An arginine projects from a strand of the target, Cys-tRNA(Pro)/Cys-tRNA(Cys) deacylase from Pseudomonadota, offering a binder a charged tip to pair with and a long stem to lie against. The binder here is a nanobody. All structures and binding outcomes that follow are computed, and none has been measured.

Target sequence: MTPATKALERAGKAYRTIEVDDYQGAARQARLAEQLGVTMDAVFKTLVARLDDVDLAIAVVPIGRDLNLKALAALAGRKKAAMAQADEAQAATGYVLGGISPLGHRRRLPVFADESLRDHAQVFVSAGRRGLELALTPDDLVACSQARLGSLAR

Starting nanobody: QVQLVESGGGLVQAGGSLRLSCAASGFISDDVDWYWYRQAPGKEREWVAAIINLRDTIRYADSVKGRFTISRDNAKNTVYLQMNSLKPEDTAVYYCNVLEWRNGKYIGAYWGQGTQVTVSA

This is the structural model for those sequences.
């Protein structure tokens, strides 16, 4: 049980959890997809960015691709974006790095997700703890996170 | 070990129909998600259709909505893909994929060998 799973349960959304090895070596993203038995493009990472040096935002992109910070700023209606510092990301979300979920943040944070999320019947994201993944439909993820979709991955 | 075997592929003219089957051999739980994927030459594998056992959710990729229908027969541990109004763009190797849970715990994922579908103009 994590803040993310509690958020899904409050919203009445179905989900599953999957325990995986908390591997921290090289190629850990490819190993994660291998452990899940799915293609890498169905597995998404959750990143924290700072908009215009002021506000924090959540960005959700495929694990095998990078966040396009200019695209994120544009989608958010802001001038610039940069990756947030580790300590502020953890403080704002209430999660540790490597286990940040797009759901159940300590503070209310706007969520932006790569539009490829909808190219899958089911997507995989962190449940809010290293070694614990969520599987759920993209529609339920969007509904629960209030994510805005756009082309955010490069 | 569970093995997935696809069948029903072949050569068909544009506008025609094919029905694919994927049968799971060995023991498999009742708590599985069934997927169809496809891969055209030189392209990445892409999702086509799914039955997600959680809330019995059926989903389709936009490119096949209204033309393809996924169904299952739990007694036979088999999933089907009815493909109507086929287009040359549907030409690909079609793969069956299963994710299995048992007593709420993830057991693993299985992939079939694939079956070729070729749609001629």
């Amino acid at each position: 049980m994590t803040p993310a799973t509690k958020a899904l349960e409050r919203a009445g959304k179905a989900y599953r959890t999957i325990e995986v090895d908390d591997y921290q070596g090289a190629a850990r993203q490819a190993r994660l997809a291998e452990q899940l038995g799915v293609t890498m493009d169905a597995v998404f990472k959750t990143l924290v960015a700072r908009l215009d040096d002021v506000d924090l935002a959540i960005a959700v992109v495929p694990i095998g691709r990078d966040l396009n910070l200019k695209a994120l700023a544009a989608l958010a209606g802001r001038k610039k974006a940069a990756m947030a510092q580790a300590d502020e990301a953890q403080a704002a979300t209430g999660y540790v790095l490597g286990g940040i979920s797009p759901l159940g943040h300590r503070r209310r944070l706007p969520v932006f997700a790569d539009e490829s999320l909808r190219d899958h019947a089911q997507v995989f994201v962190s449940a809010g703890r290293r070694g614990l993944e969520l599987a759920l439909t993209p529609d339920d993820l969007v509904a629960c996170s209030q994510a805005r979709l756009g082309s955010l991955a490069r | 070990q569970v093995q997935l075997v696809e069948s029903g592929g072949g050569l068909v003219q544009a506008g025609g129909s094919l029905r694919l089957s994927c049968a799971a051999s060995g023991f498999i739980s009742d708590d599985v998600d069934w997927y169809w994927y496809r891969q055209a030459p030189g392209k990445e594998r892409e999702w086509v259709a799914a039955i997600i056992n959680l809330r019995d959710t059926i989903r389709y990729a936009d490119s096949v909505k209204g033309r393809f229908t996924i169904s299952r027969d739990n007694a036979k541990n088999t999933v089907y893909l009815q493909m109507n109004s086929l287009k040359p763009e549907d030409t690909a190797v079609y793969y069956c994929n299963v994710l299995e849970w048992r007593n709420g715990k993830y057991i693993g994922a299985y992939w079939g060998q694939g079956t070729q579908v070729t749609v001629s103009a």

Numbering is sequential along each chain, with no antibody scheme. The arginine is target R16, which initially forms salt bridges with D31 and D33 in the binder's CDR1 loop. CDR2 lies against target A14, Y15, A121 and Q122, while CDR3 reaches target I18 and L36. Each candidate is made from, and compared with, the best design so far, called the parent sequence.

The first candidate carries T57I in CDR2, and predicted affinity increases. The threonine has no stable partner, and the isoleucine only grazes target A14. Meanwhile binder D33 loses its salt bridge to target R16, so the contacts do not explain the gain. T57I enters the parent sequence.

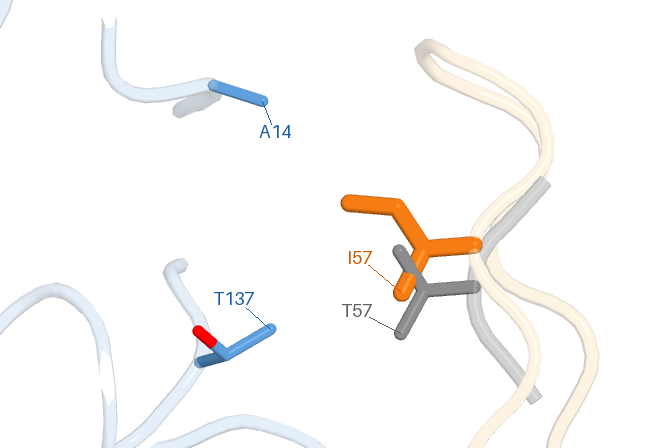
T57I near target A14 and T137, with the old side chain gray, the new one orange and target residues blue. Each close-up shows one of several predicted models, with close polar atoms joined by dashes; the text goes by what most predictions agree on, which may be fewer bonds.

With Y35K/A109N, predicted affinity decreases sharply. In the parent, Y35 of CDR1 rests on target A121 and hydrogen-bonds to Q122, while A109 of CDR3 meets target G37. The candidate cannot be placed reliably on the target, so neither edit can be singled out, and both are dropped.

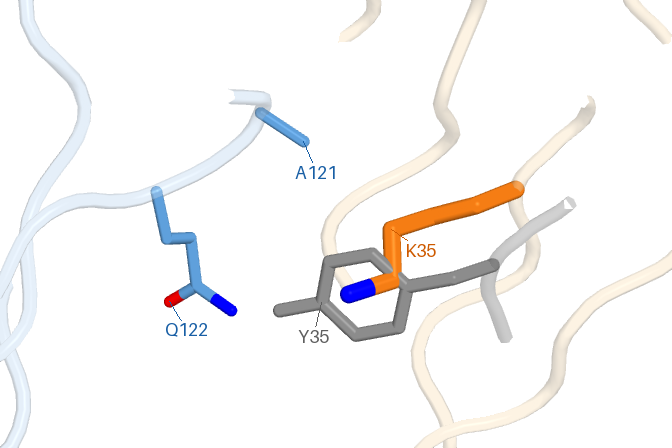
Y35K with target A121 and Q122.

L54Y/Y106M increases predicted affinity. In CDR2, Y54 keeps the leucine's contacts with target A14, Y15 and R16 and adds hydrogen bonds to Q122 and the A135 backbone, as a ring with a hydroxyl can. In CDR3, M106 still lies against target I18 and L36, but exchanges the tyrosine's hydrogen bond to the L36 backbone for a main-chain bond with T17. The pose shifts, bringing binder Y37 against target T39. Either edit may be responsible, and both join the parent sequence.

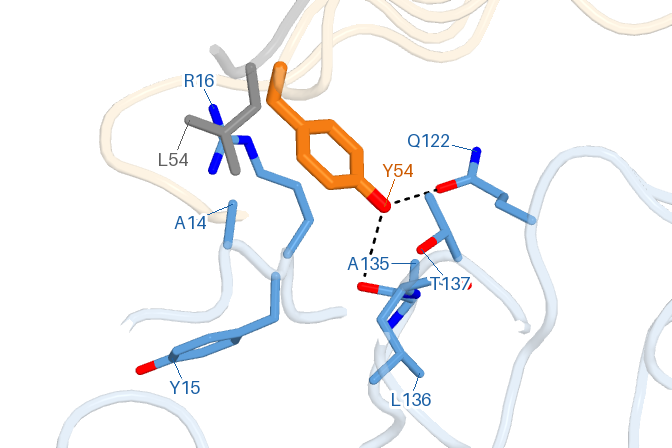
L54Y among target A14, Y15, R16, Q122 and A135.

For R59I/G104K, there is a large decrease in predicted affinity. Position 59 in CDR2 still touches target A121. In CDR3, K104 keeps the main-chain pairing with target T17 but loses a further hydrogen bond that glycine makes there, and binder Y54 loses its hydrogen bonds. Glycine may permit a loop shape that lysine resists, although R59I could also be at fault.

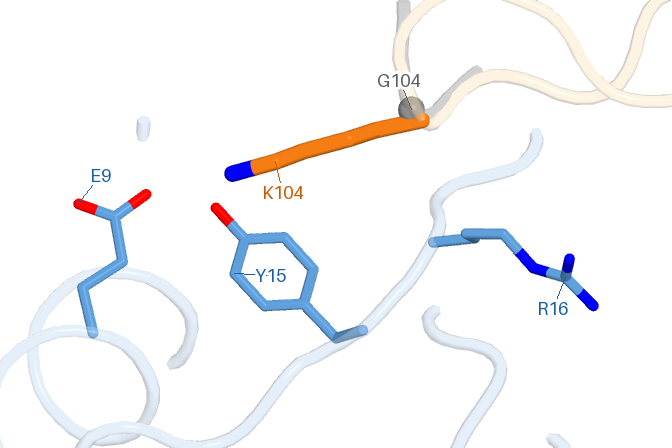
G104K near target E9, Y15 and R16.

The CDR2 pair I52M/Y54H decreases predicted affinity greatly. M52 preserves the contacts with target A121 and Q122. H54 still meets target A14 and R16, but gives up Y15 and the hydrogen bonds to Q122 and A135. The smaller ring plausibly cannot span this patch, though its effect is not isolated.

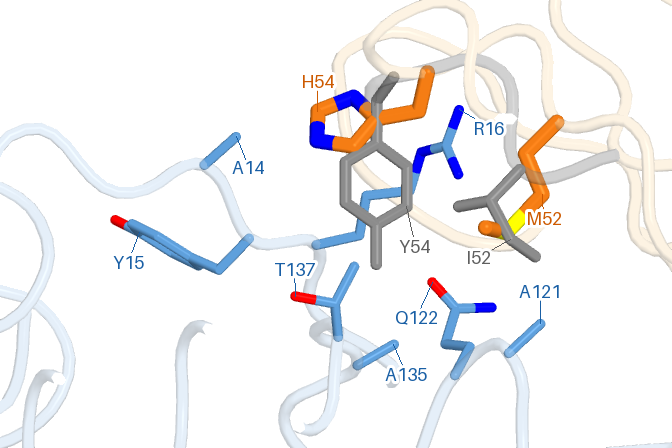
I52M/Y54H with target A14, Y15, R16, A121, Q122 and A135.

When the edits are R59S/K105L, predicted affinity decreases steeply. S59 stays against target A121, and L105 in CDR3 gains contact with target E19, where the lysine only skims T17. These local changes explain little. The loss of binder Y54's hydrogen bonds to target Q122 and A135 suggests an indirect cost.

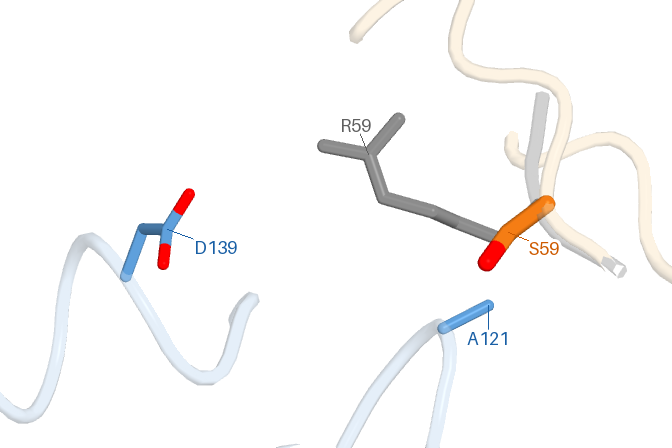
R59S beside target A121 and D139.

Y35F/K105G brings a large decrease in predicted affinity. Lacking a hydroxyl, F35 leans on target A121 but cannot hydrogen-bond to Q122, and binder D33 loses its bond to that glutamine too. Position 105 remains marginal to the interface. Lost polar partners are a likely cause, though glycine might also loosen CDR3.

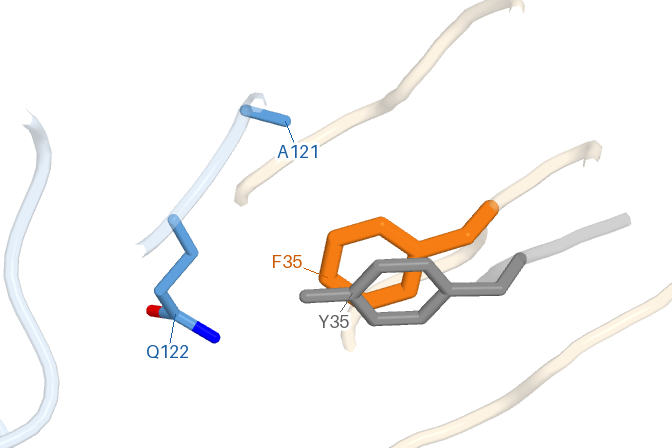
Y35F beside target A121 and Q122.

After the single edit R55K, predicted affinity is essentially unchanged. This CDR2 lysine loses contact with target A14 but keeps T137 and the salt bridge to D140, while binder R59 gains a bridge to target D139. Either long, positive side chain appears to serve. The parent sequence retains arginine.

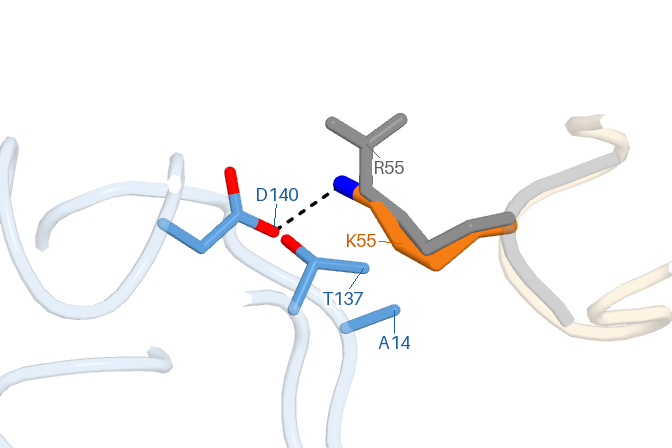
R55K with target A14, T137 and D140.

Combining R59K/M106Y decreases predicted affinity. K59 adds a salt bridge to target D139. The restored Y106 again bonds to the target L36 backbone, but binder positions 104 and 106 lose their main-chain pairing with target T17. This hints that methionine lets CDR3 align with the target strand, although the two edits are not separated.

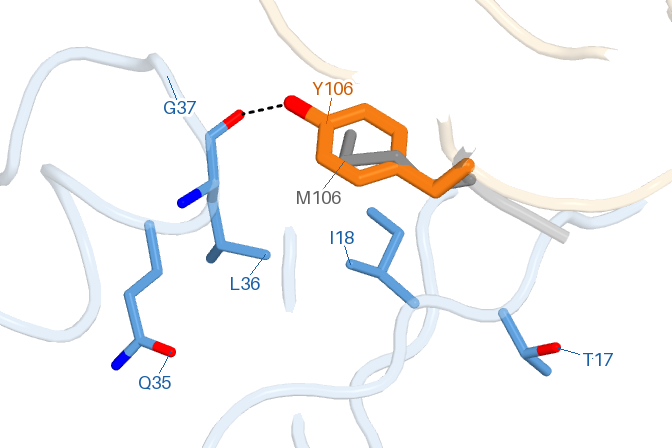
M106Y near target T17, I18 and L36.

W101Y, in CDR3, leaves predicted affinity about level. Tryptophan covers target R16, I18 and A135, whereas tyrosine keeps only R16. An aromatic face against the arginine may therefore be what matters most here. W101 stays in the parent sequence.

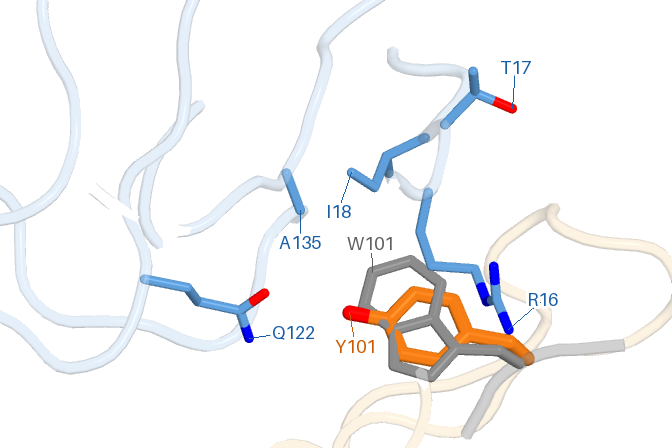
W101Y with target R16, I18 and A135.

With M106T alone, predicted affinity decreases sharply. Threonine scarcely reaches target I18 and L36, and the main-chain bond to T17 disappears. Farther away, binder Y54 loses its hydrogen bonds. A short, branched, polar side chain probably cannot fill the hydrophobic patch that methionine occupies, and the disturbance seems to spread to CDR2.

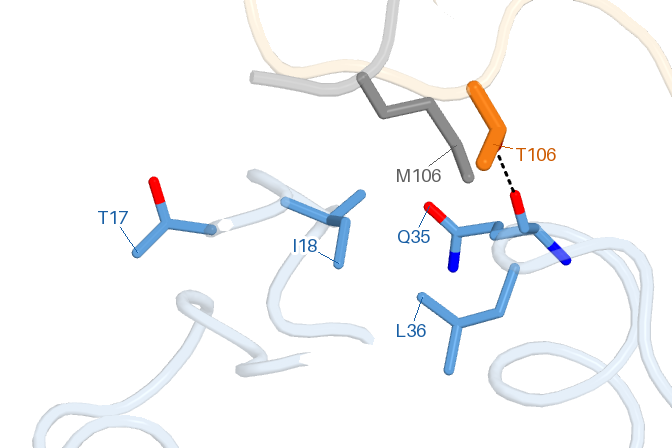
M106T among target T17, I18, Q35 and L36.

Candidate W101M/G104T shows a large decrease in predicted affinity. M101 retains target R16 and I18 but not A135. T104 loses glycine's hydrogen bonds to target T17, and binder M106 loses its own as well. Threonine may distort the loop, or the missing aromatic ring may matter. A new salt bridge from binder K105 to target E19 does not compensate.

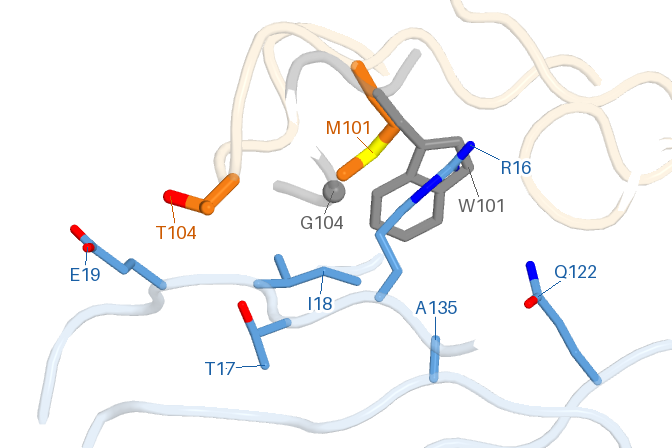
W101M/G104T near target R16, T17, I18 and A135.

Under D33I/I57D, predicted affinity decreases greatly. I33 touches target Q122 but cannot hydrogen-bond to it as aspartate does, and binder Y35 also loses its bond there. Position 57 only brushes target T137 before and after. Depriving the glutamine of partners is a plausible cause, though the new charge at 57 may contribute.

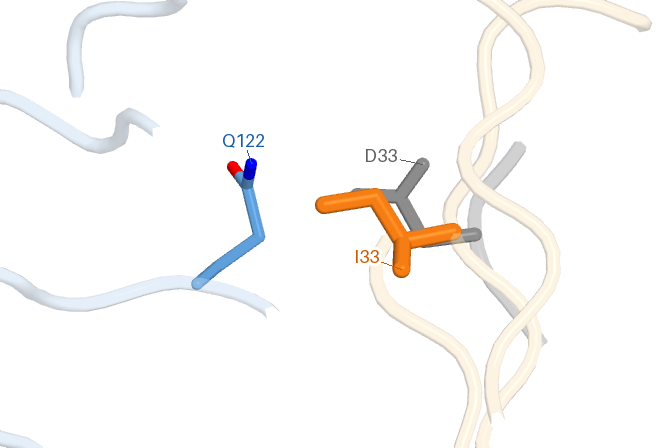
D33I beside target Q122.

Y54G/A109G decreases predicted affinity steeply. G54 holds none of the tyrosine's contacts, and neighbouring R55 loses its salt bridge to target D140. Position 109 stays at the fringe of target L36 and G37 with either residue. Removal of the ring is thus the likelier explanation.

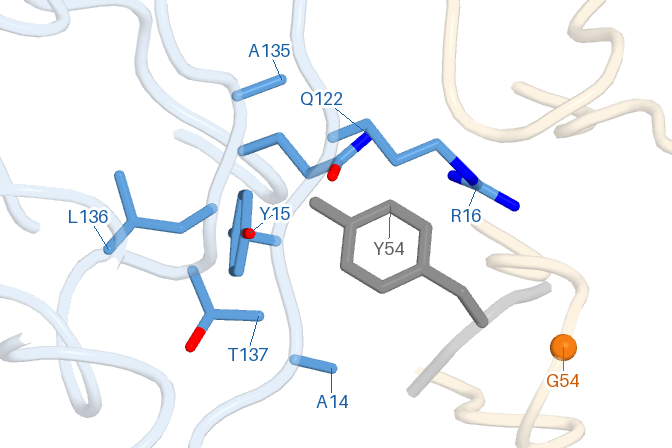
Y54G among target A14, Y15, R16, Q122 and A135.

The lone edit R55G produces a large decrease in predicted affinity. Glycine gives up target A14, T137 and the D140 salt bridge, and binder Y54 comes away from target A14 and Y15. Since lysine is tolerated, position 55 appears to need reach and positive charge, which may also steady CDR2.

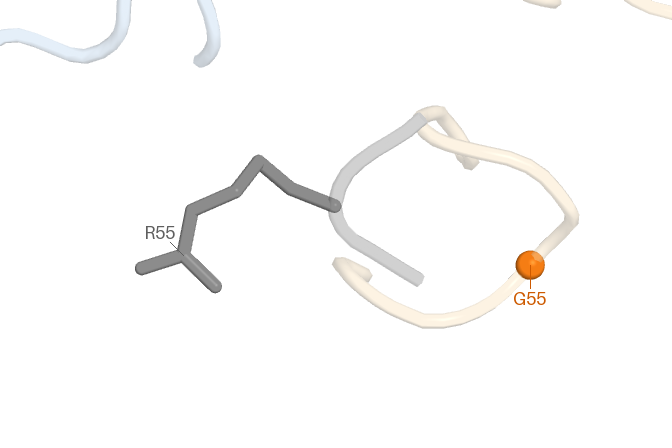
R55G, with the old binder laid onto the new pose and no target residue close enough to draw.

For W101D/M106N, predicted affinity decreases sharply. In the parent, these CDR3 residues together cover target R16, I18, L36 and A135. The candidate yields no trustworthy arrangement from which to read new contacts. Short polar groups presumably suit the hydrophobic part of this surface poorly, even with an arginine available to the aspartate.

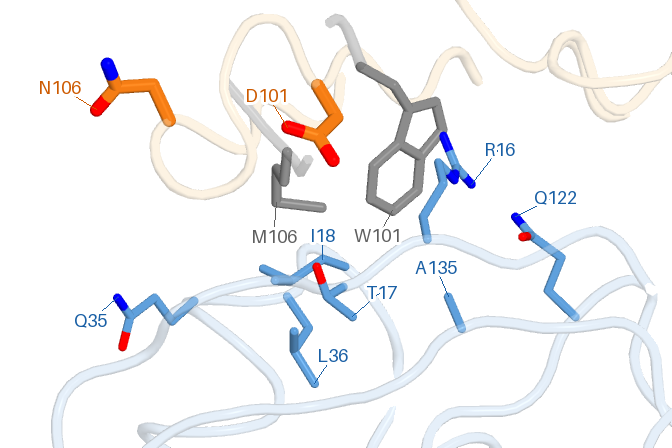
W101D/M106N with target R16, I18, L36 and A135.

The best design overall is T57I/L54Y/Y106M. Its predicted affinity is far above that of the starting nanobody, and its interface is modelled with confidence.

Final nanobody: QVQLVESGGGLVQAGGSLRLSCAASGFISDDVDWYWYRQAPGKEREWVAAIINYRDIIRYADSVKGRFTISRDNAKNTVYLQMNSLKPEDTAVYYCNVLEWRNGKMIGAYWGQGTQVTVSA

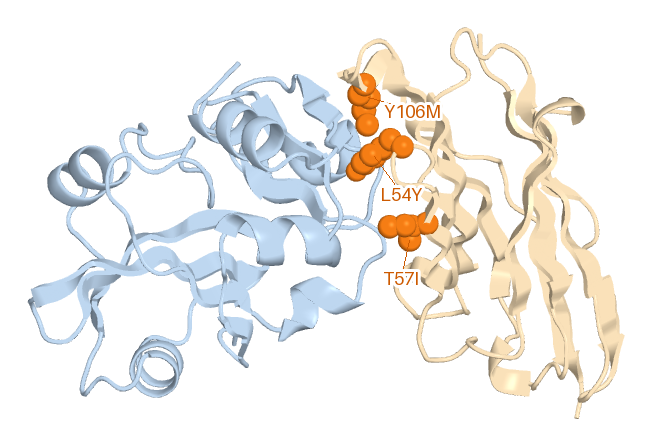
The whole final complex, target pale blue and binder pale orange, with the side chains changed by T57I/L54Y/Y106M as orange spheres.

Against this target, the predictions favor a tyrosine at binder position 54, lying across target A14 to R16 while hydrogen-bonding to Q122 and the A135 backbone. Binder D33 and Y35 give that glutamine further polar partners. Position 55 does best with a long, positive side chain facing target D140, and isoleucine is preferred to threonine at 57 for reasons the contacts leave open. In CDR3, the favored arrangement is an aromatic ring at 101 against target R16, glycine at 104, and methionine at 106 over target I18 and L36, with the loop's backbone paired to target T17.

Single edits support the preferences at 55, 57 and 106 and the tolerance of tyrosine at 101. The rest, including keeping binder R59, are inferred from paired edits. The predictions disfavor small residues at 54, 55 and 106, replacing G104, and stripping hydrogen bonds from target Q122. They also give no reason to trade these features for an extra salt bridge, since binder D33 regains its bridge to target R16 in several candidates whose predicted affinity decreases sharply.